# Side-chain substitutions in a minibinder designed against Tai4

The target was Tai4, a type VI secretion system amidase immunity protein from Pseudomonas.

Target sequence: MRYLIICLLSLLGPYLALADETHIEQARQTLKNYGLSHCILAPFNERSALRKDIALSADAYSFMGNGLHSILQNEDTLQVLHDPYKETLSYVLAAYEQTPSRSKHSNEKVVFLACLKIYNSEAFNCFIQTQDAYISD

Starting binder: QNFEDLNPEEQRRVILRILLRMIQKLQYNIEMAKMDGDPKEAAKNERLLKLVEALYYEFMKTQSVAYVLSEIKKDPDLYKLYEAIKDWVMSQ

Here is the predicted structure of the unmutated complex.
């Protein structure tokens, strides 16, 4: 009887770890989507229905929307100590400048191509994981 | 549940959370306005940020929900932001 109880409890461990991992993966995905939205917004500064739609997407993935990361702020001084959304914005803007995406036909930088390269990169996935300490329960 | 239905201690905790979220949203709005090259929008949000920071420090001293709400209602732009943040906080 003691061995069956121990075996049953050990079967729960992988299930609980999977649930934890699912929440973390959901949080990471929302922050990645926030980053993608801002990567596109910055170089497309021309007013358009598309730009407005992408801006609404960025808001939807922010801390005021469905974003799952918290901003760490000193409540006495109001100083922001860590902002995962600002860090992600800074990352994608810097990565954008370093990402080759020029069209062979026009020699112009292709914004959407560059931002998709960043979004799909392992480097971006690694950066996103550095923000895990700020994932809200 | 409506903010008005909360007991006084719960109202104070919610107001504190609302004020902090307003500050965070205004800081974000200022950065976005600067990136967009919109100094008028940046200045509007900077003015509102100063007001909310002052209200935050006054609330930390007095714990007066009524004072904070009365001051917020005096400024239509601040009141609009407050209502949006309140709705978000209360939905959490």
């Amino acid at each position: 009887m003691r061995y069956l109880i121990i075996c049953l409890l050990s079967l729960l461990g992988p299930y609980l770890a999977l649930a934890d991992e699912t929440h973390i993966e959901q949080a990471r995905q929302t922050l990645k989507n926030y980053g993608l939205s801002h990567c596109i917004l910055a170089p497309f500064n021309e007013r358009s229905a598309l730009r407005k739609d992408i801006a609404l997407s960025a808001d939807a993935y922010s801390f005021m929307g469905n974003g799952l990361h918290s901003i760490l702020q000193n409540e006495d001084t109001l100083q922001v100590l860590h902002d995962p959304y600002k860090e992600t914005l800074s990352y994608v803007l810097a990565a954008y400048e370093q990402t080759p995406s020029r069209s062979k036909h026009s020699n112009e930088k292709v914004v959407f191509l560059a931002c998709l390269k960043i979004y799909n990169s392992e480097a971006f996935n690694c950066f996103i994981q550095t923000q895990d300490a700020y994932i809200s329960d | 549940q409506n903010f008005e239905d909360l007991n006084p201690e719960e109202q104070r905790r919610v107001i504190l959370r609302i004020l902090l979220r307003m500050i965070q949203k205004l800081q974000y709005n200022i950065e976005m306005a600067k990136m967009d090259g919109d100094p008028k929008e940046a200045a509007k949000n900077e003015r509102l940020l100063k007001l909310v920071e002052a209200l935050y420090y006054e609330f930390m001293k007095t714990q007066s929900v009524a004072y904070v709400l009365s001051e917020i209602k005096k400024d239509p732009d601040l009141y609009k932001l407050y209502e949006a943040i309140k709705d978000w906080v209360m939905s959490q």

Every structure and every change in binding described here was predicted by computation, and none was measured.

## 1. L16K and I85V

The first variant changed two binder residues. Leu16, on helix 1, had no lasting contact with Tai4, while Ile85, on helix 4, rested against the target's Met64.

The pair outperformed the starting design in silico by a wide margin and became the reference, the design on which further variants were built and judged. Lys16 lay against the target's Glu75 and formed a salt bridge with it, Val85 still touched Met64, and the binder's Tyr57 lost a hydrogen bond to the backbone of target Asp76. The new charge pair was the likeliest source of the gain, although neither substitution was tried alone.

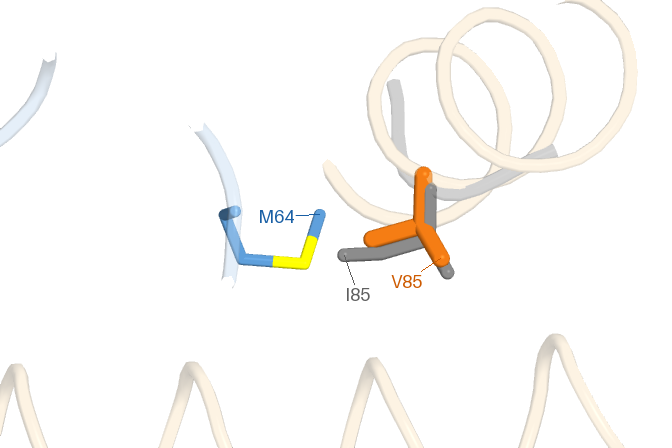
I85V beside target Met64, with the old side chain in gray, the new one in orange and the target in blue. In every panel, a dashed line is a polar contact in that particular model; the text counts only contacts that most of the models share.

## 2. K25R and Y28M

On the binder's helix 1, Lys25 leaned on the target's Met64, and Tyr28 hydrogen-bonded to the target's His38 and Asp59.

Replacing both was predicted to make little difference, so the reference stayed. Arg25 formed a salt bridge with Asp59, and Met28 traded the tyrosine's hydrogen bonds for contact with target Phe63. The binder's Arg21 also slipped off Met64. These gains and losses may have roughly cancelled.

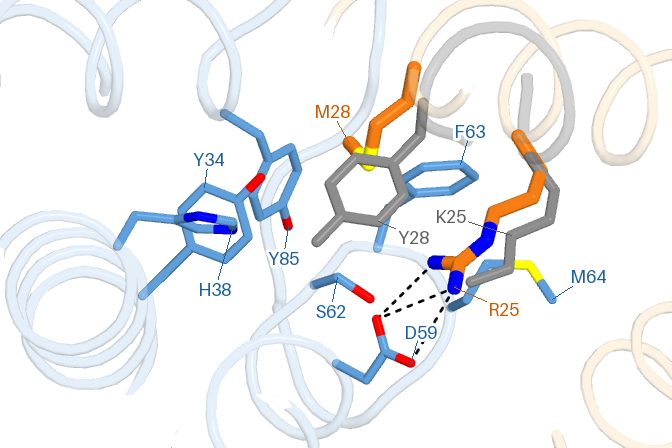
K25R and Y28M among target residues including His38, Asp59, Phe63 and Met64.

## 3. Y28M and K61R

Methionine again replaced Tyr28, the partner of target His38 and Asp59. This time it came with a substitution at the binder's Lys61, a helix 2 residue with no stable target contact.

The combination was predicted to be harmless but no improvement, and it was set aside. Met28 again met target Phe63, and Arg61 stayed out of the interface. Binder Tyr57 regained its bond to the target's Asp76 backbone, while binder Lys16 no longer packed closely against target Glu75. At position 28, nonpolar contact appeared able to stand in for the hydrogen bonds.

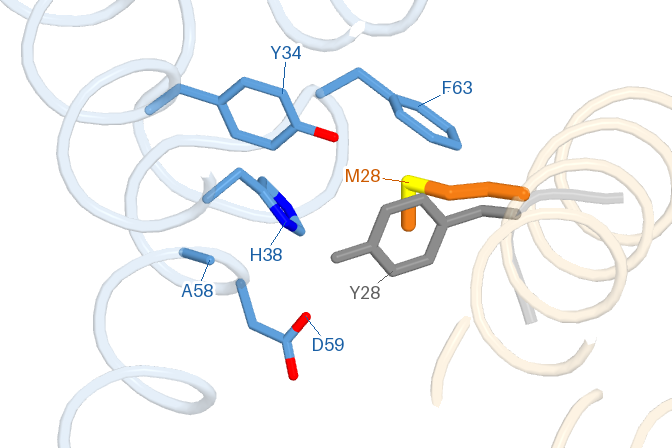
Y28M near target Tyr34, His38, Ala58, Asp59 and Phe63.

## 4. E53A

Glu53, on the binder's helix 2, lay against the target's Leu78. Trimming it to alanine was expected neither to help nor to hurt, and the reference kept the glutamate.

Ala53 only grazed Leu78, which suggested that neither the charge nor the length of the original side chain contributed much.

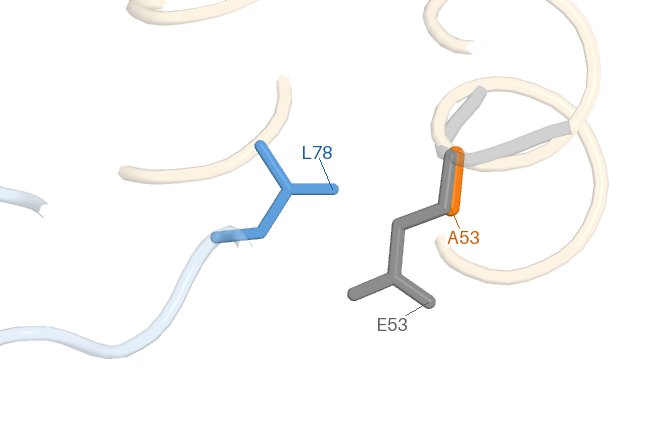
E53A next to target Leu78.

## 5. I23Y

The binder's Ile23 touched the same target residue, Leu78, from helix 1. A tyrosine in its place performed on a par with the reference in silico and was not adopted.

Tyr23 maintained the contact, but binder Tyr57 came away from Leu78 and binder Tyr28 lost its hydrogen bond to target Asp59. The site seemed to accommodate a larger ring without any net benefit.

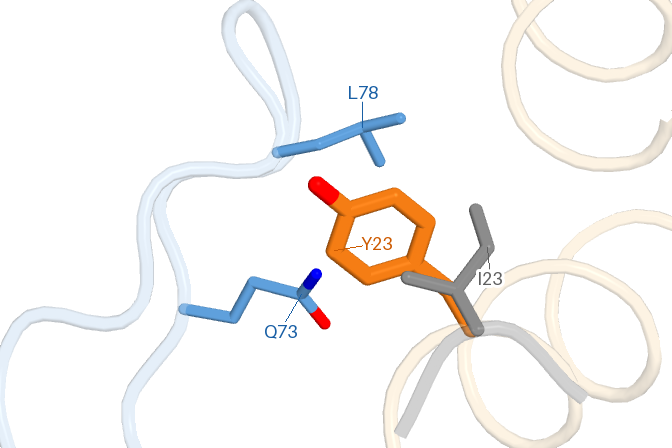
I23Y with target Gln73 and Leu78.

## 6. D36L and Y56I

Asp36, on the binder's helix 1, formed a salt bridge with target Arg51. On helix 2, the binder's Tyr56 nestled against Glu75 and Leu78 in a target loop and hydrogen-bonded to the Glu75 backbone.

The double substitution was predicted to be very harmful and was discarded. Leu36 merely brushed the target's Leu41, Arg51 and Ala55, and Ile56 reached only Leu78. Elsewhere, binder Met32 picked up Leu41 and binder Arg21 left target Met64. Aliphatic side chains can supply neither a salt bridge nor a hydrogen bond, which probably explained the drop, though the share due to each substitution was unclear.

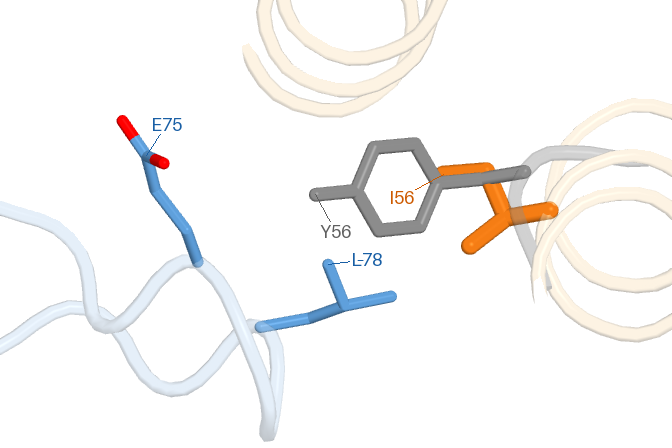
Y56I facing target Glu75 and Leu78.

## 7. Y57S

The binder's Tyr57, also on helix 2, hydrogen-bonded to the backbone of target Thr77 and sat against the neighboring Leu78. Shrinking it to serine was predicted to be neutral, leaving the reference unchanged.

Ser57 made no persistent contact with Tai4. Binder Arg21 also parted from target Met64, and binder Tyr28 lost its bond to target Asp59. The contacts did not explain why these losses cost so little, but the tyrosine at 57 appeared dispensable.

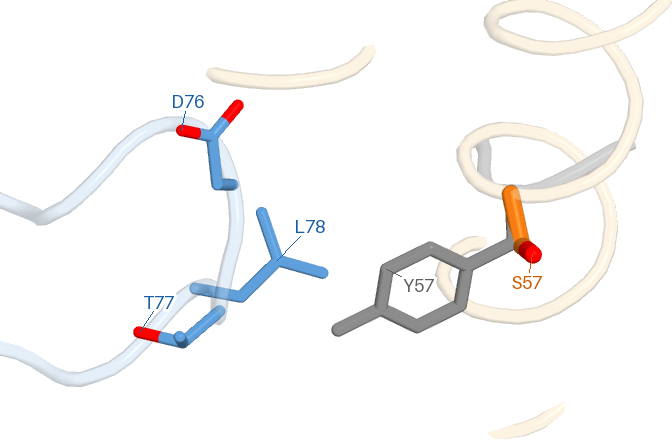
Y57S alongside target Asp76, Thr77 and Leu78.

## 8. R21L

In the reference, Arg21 on helix 1 rested on the target's Met64. Exchanging it for leucine was expected to help binding, and this variant became the new reference.

Leu21 fitted against both Phe63 and Met64 of the target. Because the substitution came alone, the gain could be assigned to it. These two loop residues present a hydrophobic surface, which probably suited a compact nonpolar side chain better than a long, charged one.

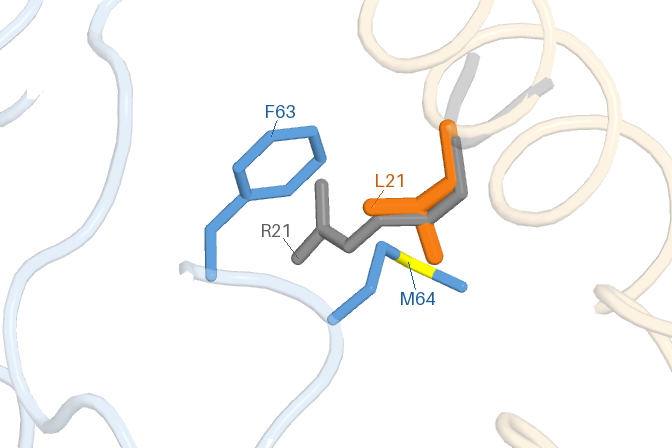
R21L beside target Phe63 and Met64.

## 9. E53Y and Y56F

Both substitutions fell on the binder's helix 2. Glu53 and Tyr56 each touched target Leu78, and Tyr56 also lay against target Glu75 and bonded to its backbone.

The variant underperformed the reference in silico and was dropped. Tyr53 and Phe56 both contacted Leu78, but Phe56 lost its hold on Glu75, and binder Tyr57 lost its bond to the target's Thr77 backbone. Phenylalanine is tyrosine without the hydroxyl, so that missing group was a plausible cause, although the added bulk at 53 could also have mattered.

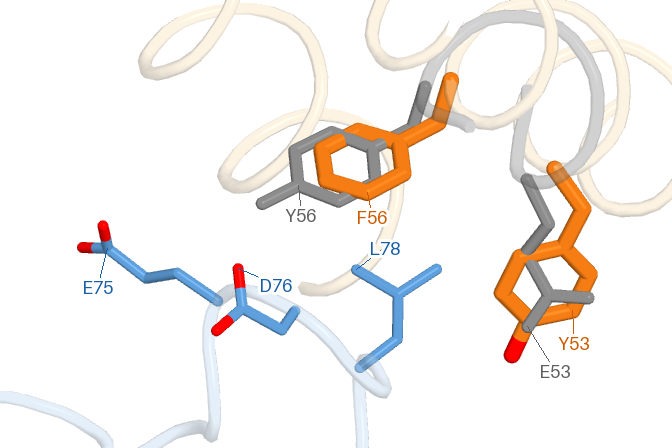
E53Y and Y56F with target Glu75, Asp76 and Leu78.

## 10. I23T and Y57F

The binder's Ile23 and Tyr57 met target Leu78 from helices 1 and 2, with the tyrosine also bonded to the backbone of target Thr77.

Together these substitutions were predicted to be helpful, and both passed into the reference. Thr23 formed a hydrogen bond with the target's Gln73, while Phe57 gave up the backbone bond and settled against Thr77 and Leu78. The gain could have come from the new polar contact, a better-seated ring or both.

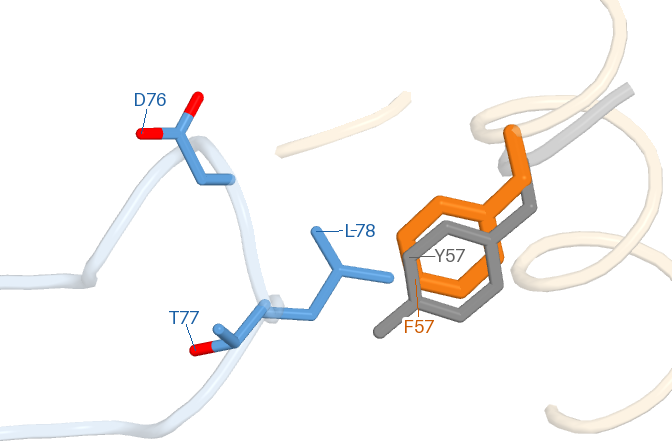
Y57F near target Asp76, Thr77 and Leu78.

## 11. Y56R and F57M

This variant replaced adjacent aromatic residues on the binder's helix 2. Tyr56 engaged the target's Glu75 and Leu78, and Phe57 the target's Thr77 and Leu78.

The change was expected to hurt binding severely, and the reference stood. The modelled complex was too uncertain for any new contacts to be described. Since position 57 had earlier tolerated serine, suspicion fell mainly on Y56R, though removing both rings at once may have compounded the damage.

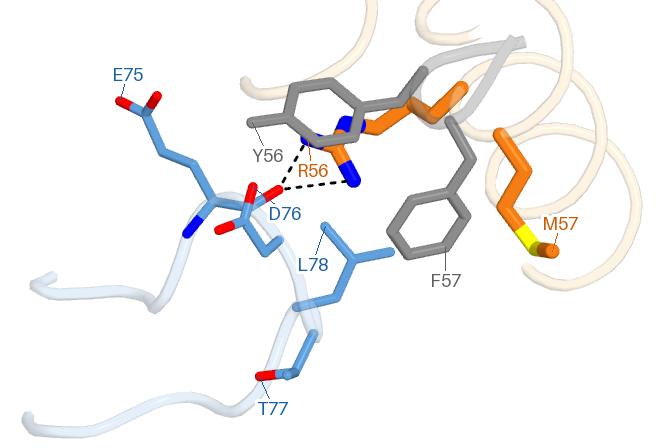
Y56R and F57M with target Glu75, Asp76, Thr77 and Leu78.

## 12. L20H and Y28R

Back on the binder's helix 1, Leu20 lay along target Glu75, and Tyr28 held its hydrogen bonds to target His38 and Asp59.

The pair of substitutions was predicted to be harmful and was not kept. His20 still touched Glu75, but binder Lys16 no longer packed against that residue. Arg28 formed a salt bridge with Asp59 while losing His38. Unlike methionine, it gained no packing against target Phe63, so it may have been a poorer trade. Alternatively, histidine may have unsettled the surroundings of Glu75.

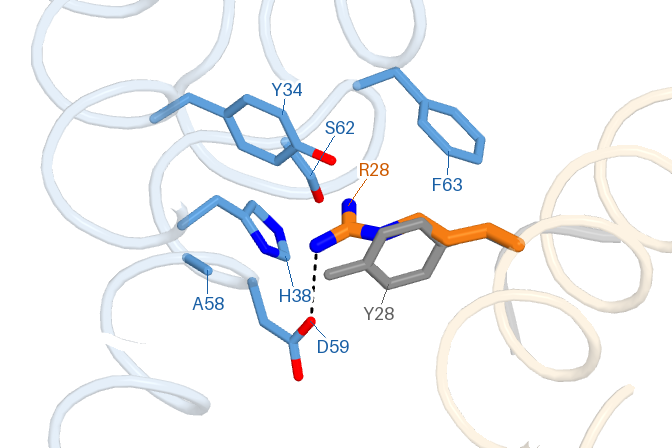
Y28R among target residues including His38, Asp59 and Phe63.

## 13. I15F and S64D

Neither Ile15, on the binder's helix 1, nor Ser64, in a binder loop, was in regular contact with Tai4. The variant matched the reference in silico and was left behind.

Phe15 and Asp64 likewise found no partner on the target, which was presumably why the extra bulk and charge had little effect.

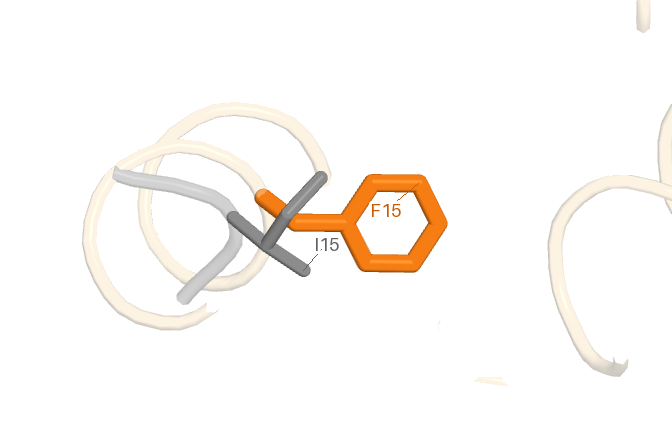
I15F, with no target residue near enough to be drawn.

## 14. M32Q

The binder's Met32, on helix 1, sat against target His38. Glutamine, similar in length but polar, was predicted to be harmless there, though it offered no advantage and was not retained.

Gln32 scarcely reached His38. Binder Tyr28 lost its hydrogen bond to that histidine and gained contact with target Phe63, a shift that may have offset the losses.

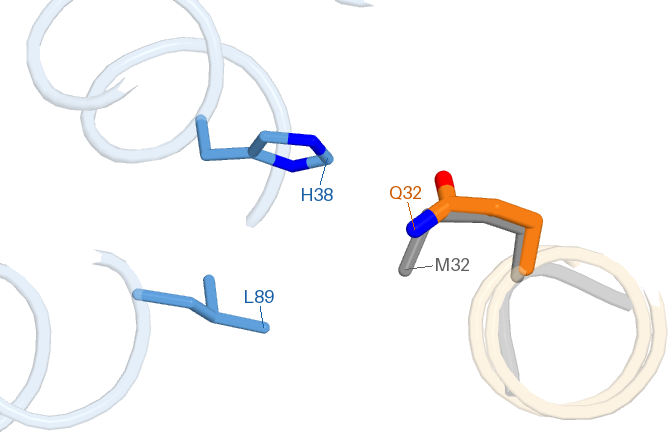
M32Q with target His38 and Leu89.

## 15. K25N

In the current reference, Lys25 on helix 1 only skimmed the target's Phe63 and Met64. Asparagine was expected to leave binding about the same, and the lysine stayed.

Asn25 was just as loosely associated with both residues, suggesting that this position needed neither a long side chain nor a positive charge.

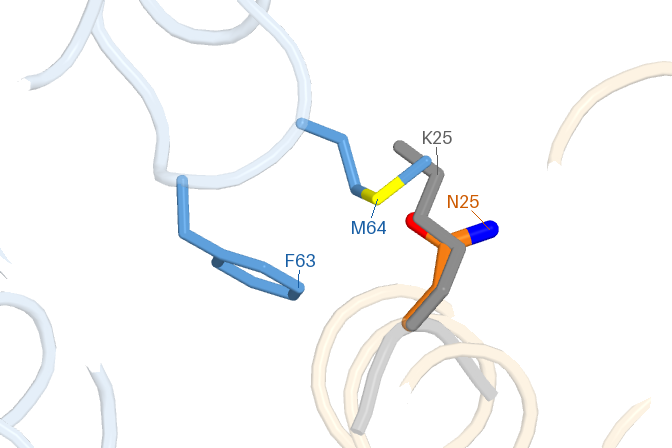
K25N beside target Phe63 and Met64.

## 16. T23I and K25E

On the binder's helix 1, Thr23, hydrogen-bonded to target Gln73, went back to isoleucine. Lys25, at the fringe of target Phe63 and Met64, became glutamate.

This variant underperformed in silico, so the reference was retained. Ile23 returned to target Leu78 at the expense of the Gln73 bond, and Glu25 remained peripheral. The result fitted the idea that the threonine's hydrogen bond was useful. However, arginine at 25 had earlier reached target Asp59, so repulsion between that aspartate and Glu25 was also possible.

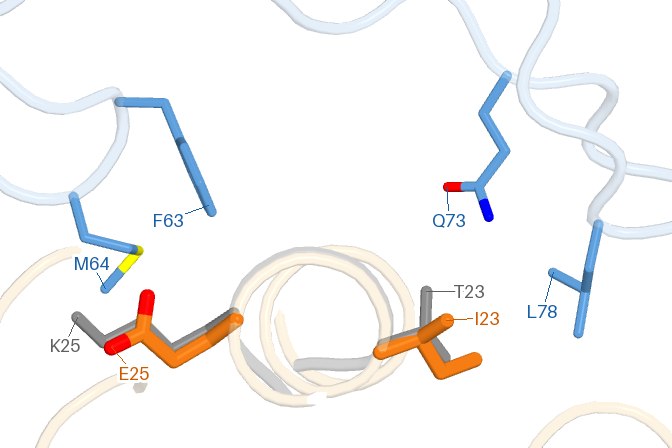
T23I and K25E with target Phe63, Met64, Gln73 and Leu78.

## What Tai4 wants from a binder

The best design overall was variant 10, which carried L16K, R21L, I23T, Y57F and I85V. It far outperformed the start in silico, and its interface was predicted with confidence.

Final binder: QNFEDLNPEEQRRVIKRILLLMTQKLQYNIEMAKMDGDPKEAAKNERLLKLVEALYFEFMKTQSVAYVLSEIKKDPDLYKLYEAVKDWVMSQ

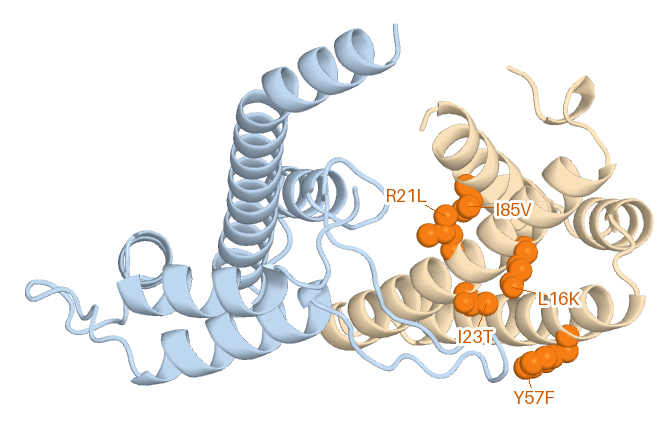
The final complex, with Tai4 in pale blue, the binder in pale orange and the side chains that differ from the start as orange spheres.

The predictions favored a binder that gripped the target loop from Gln73 to Leu78 with both polar and aromatic side chains. On the binder, that meant lysine at 16 and leucine at 20 against Glu75, threonine at 23 and glutamine at 24 bonding to Gln73, and tyrosine at 56 spanning Glu75 and Leu78, with phenylalanine beside it at 57.

At the target's Phe63 and Met64, they favored hydrophobic partners. Binder Leu21 had the most direct support, and Val85 and Trp88 also covered Met64. On the target's helices, binder Tyr28 bonded to His38 and Asp59, though methionine was tolerated in its place, and binder Asp36 paired with Arg51. The binder's Gln24 and Trp88 were never varied, nor was Met35, which touched target Leu89, so their importance remained untested.

The predictions argued most consistently against replacing binder Tyr56: every variant that did so fared worse, although each carried a second substitution. D36L, L20H, Y28R, T23I and K25E warranted caution as well, with the same caveat. Single substitutions at binder positions 32 and 53 made little difference, and nothing was gained at 15, 61 or 64, which lay outside the modelled interface.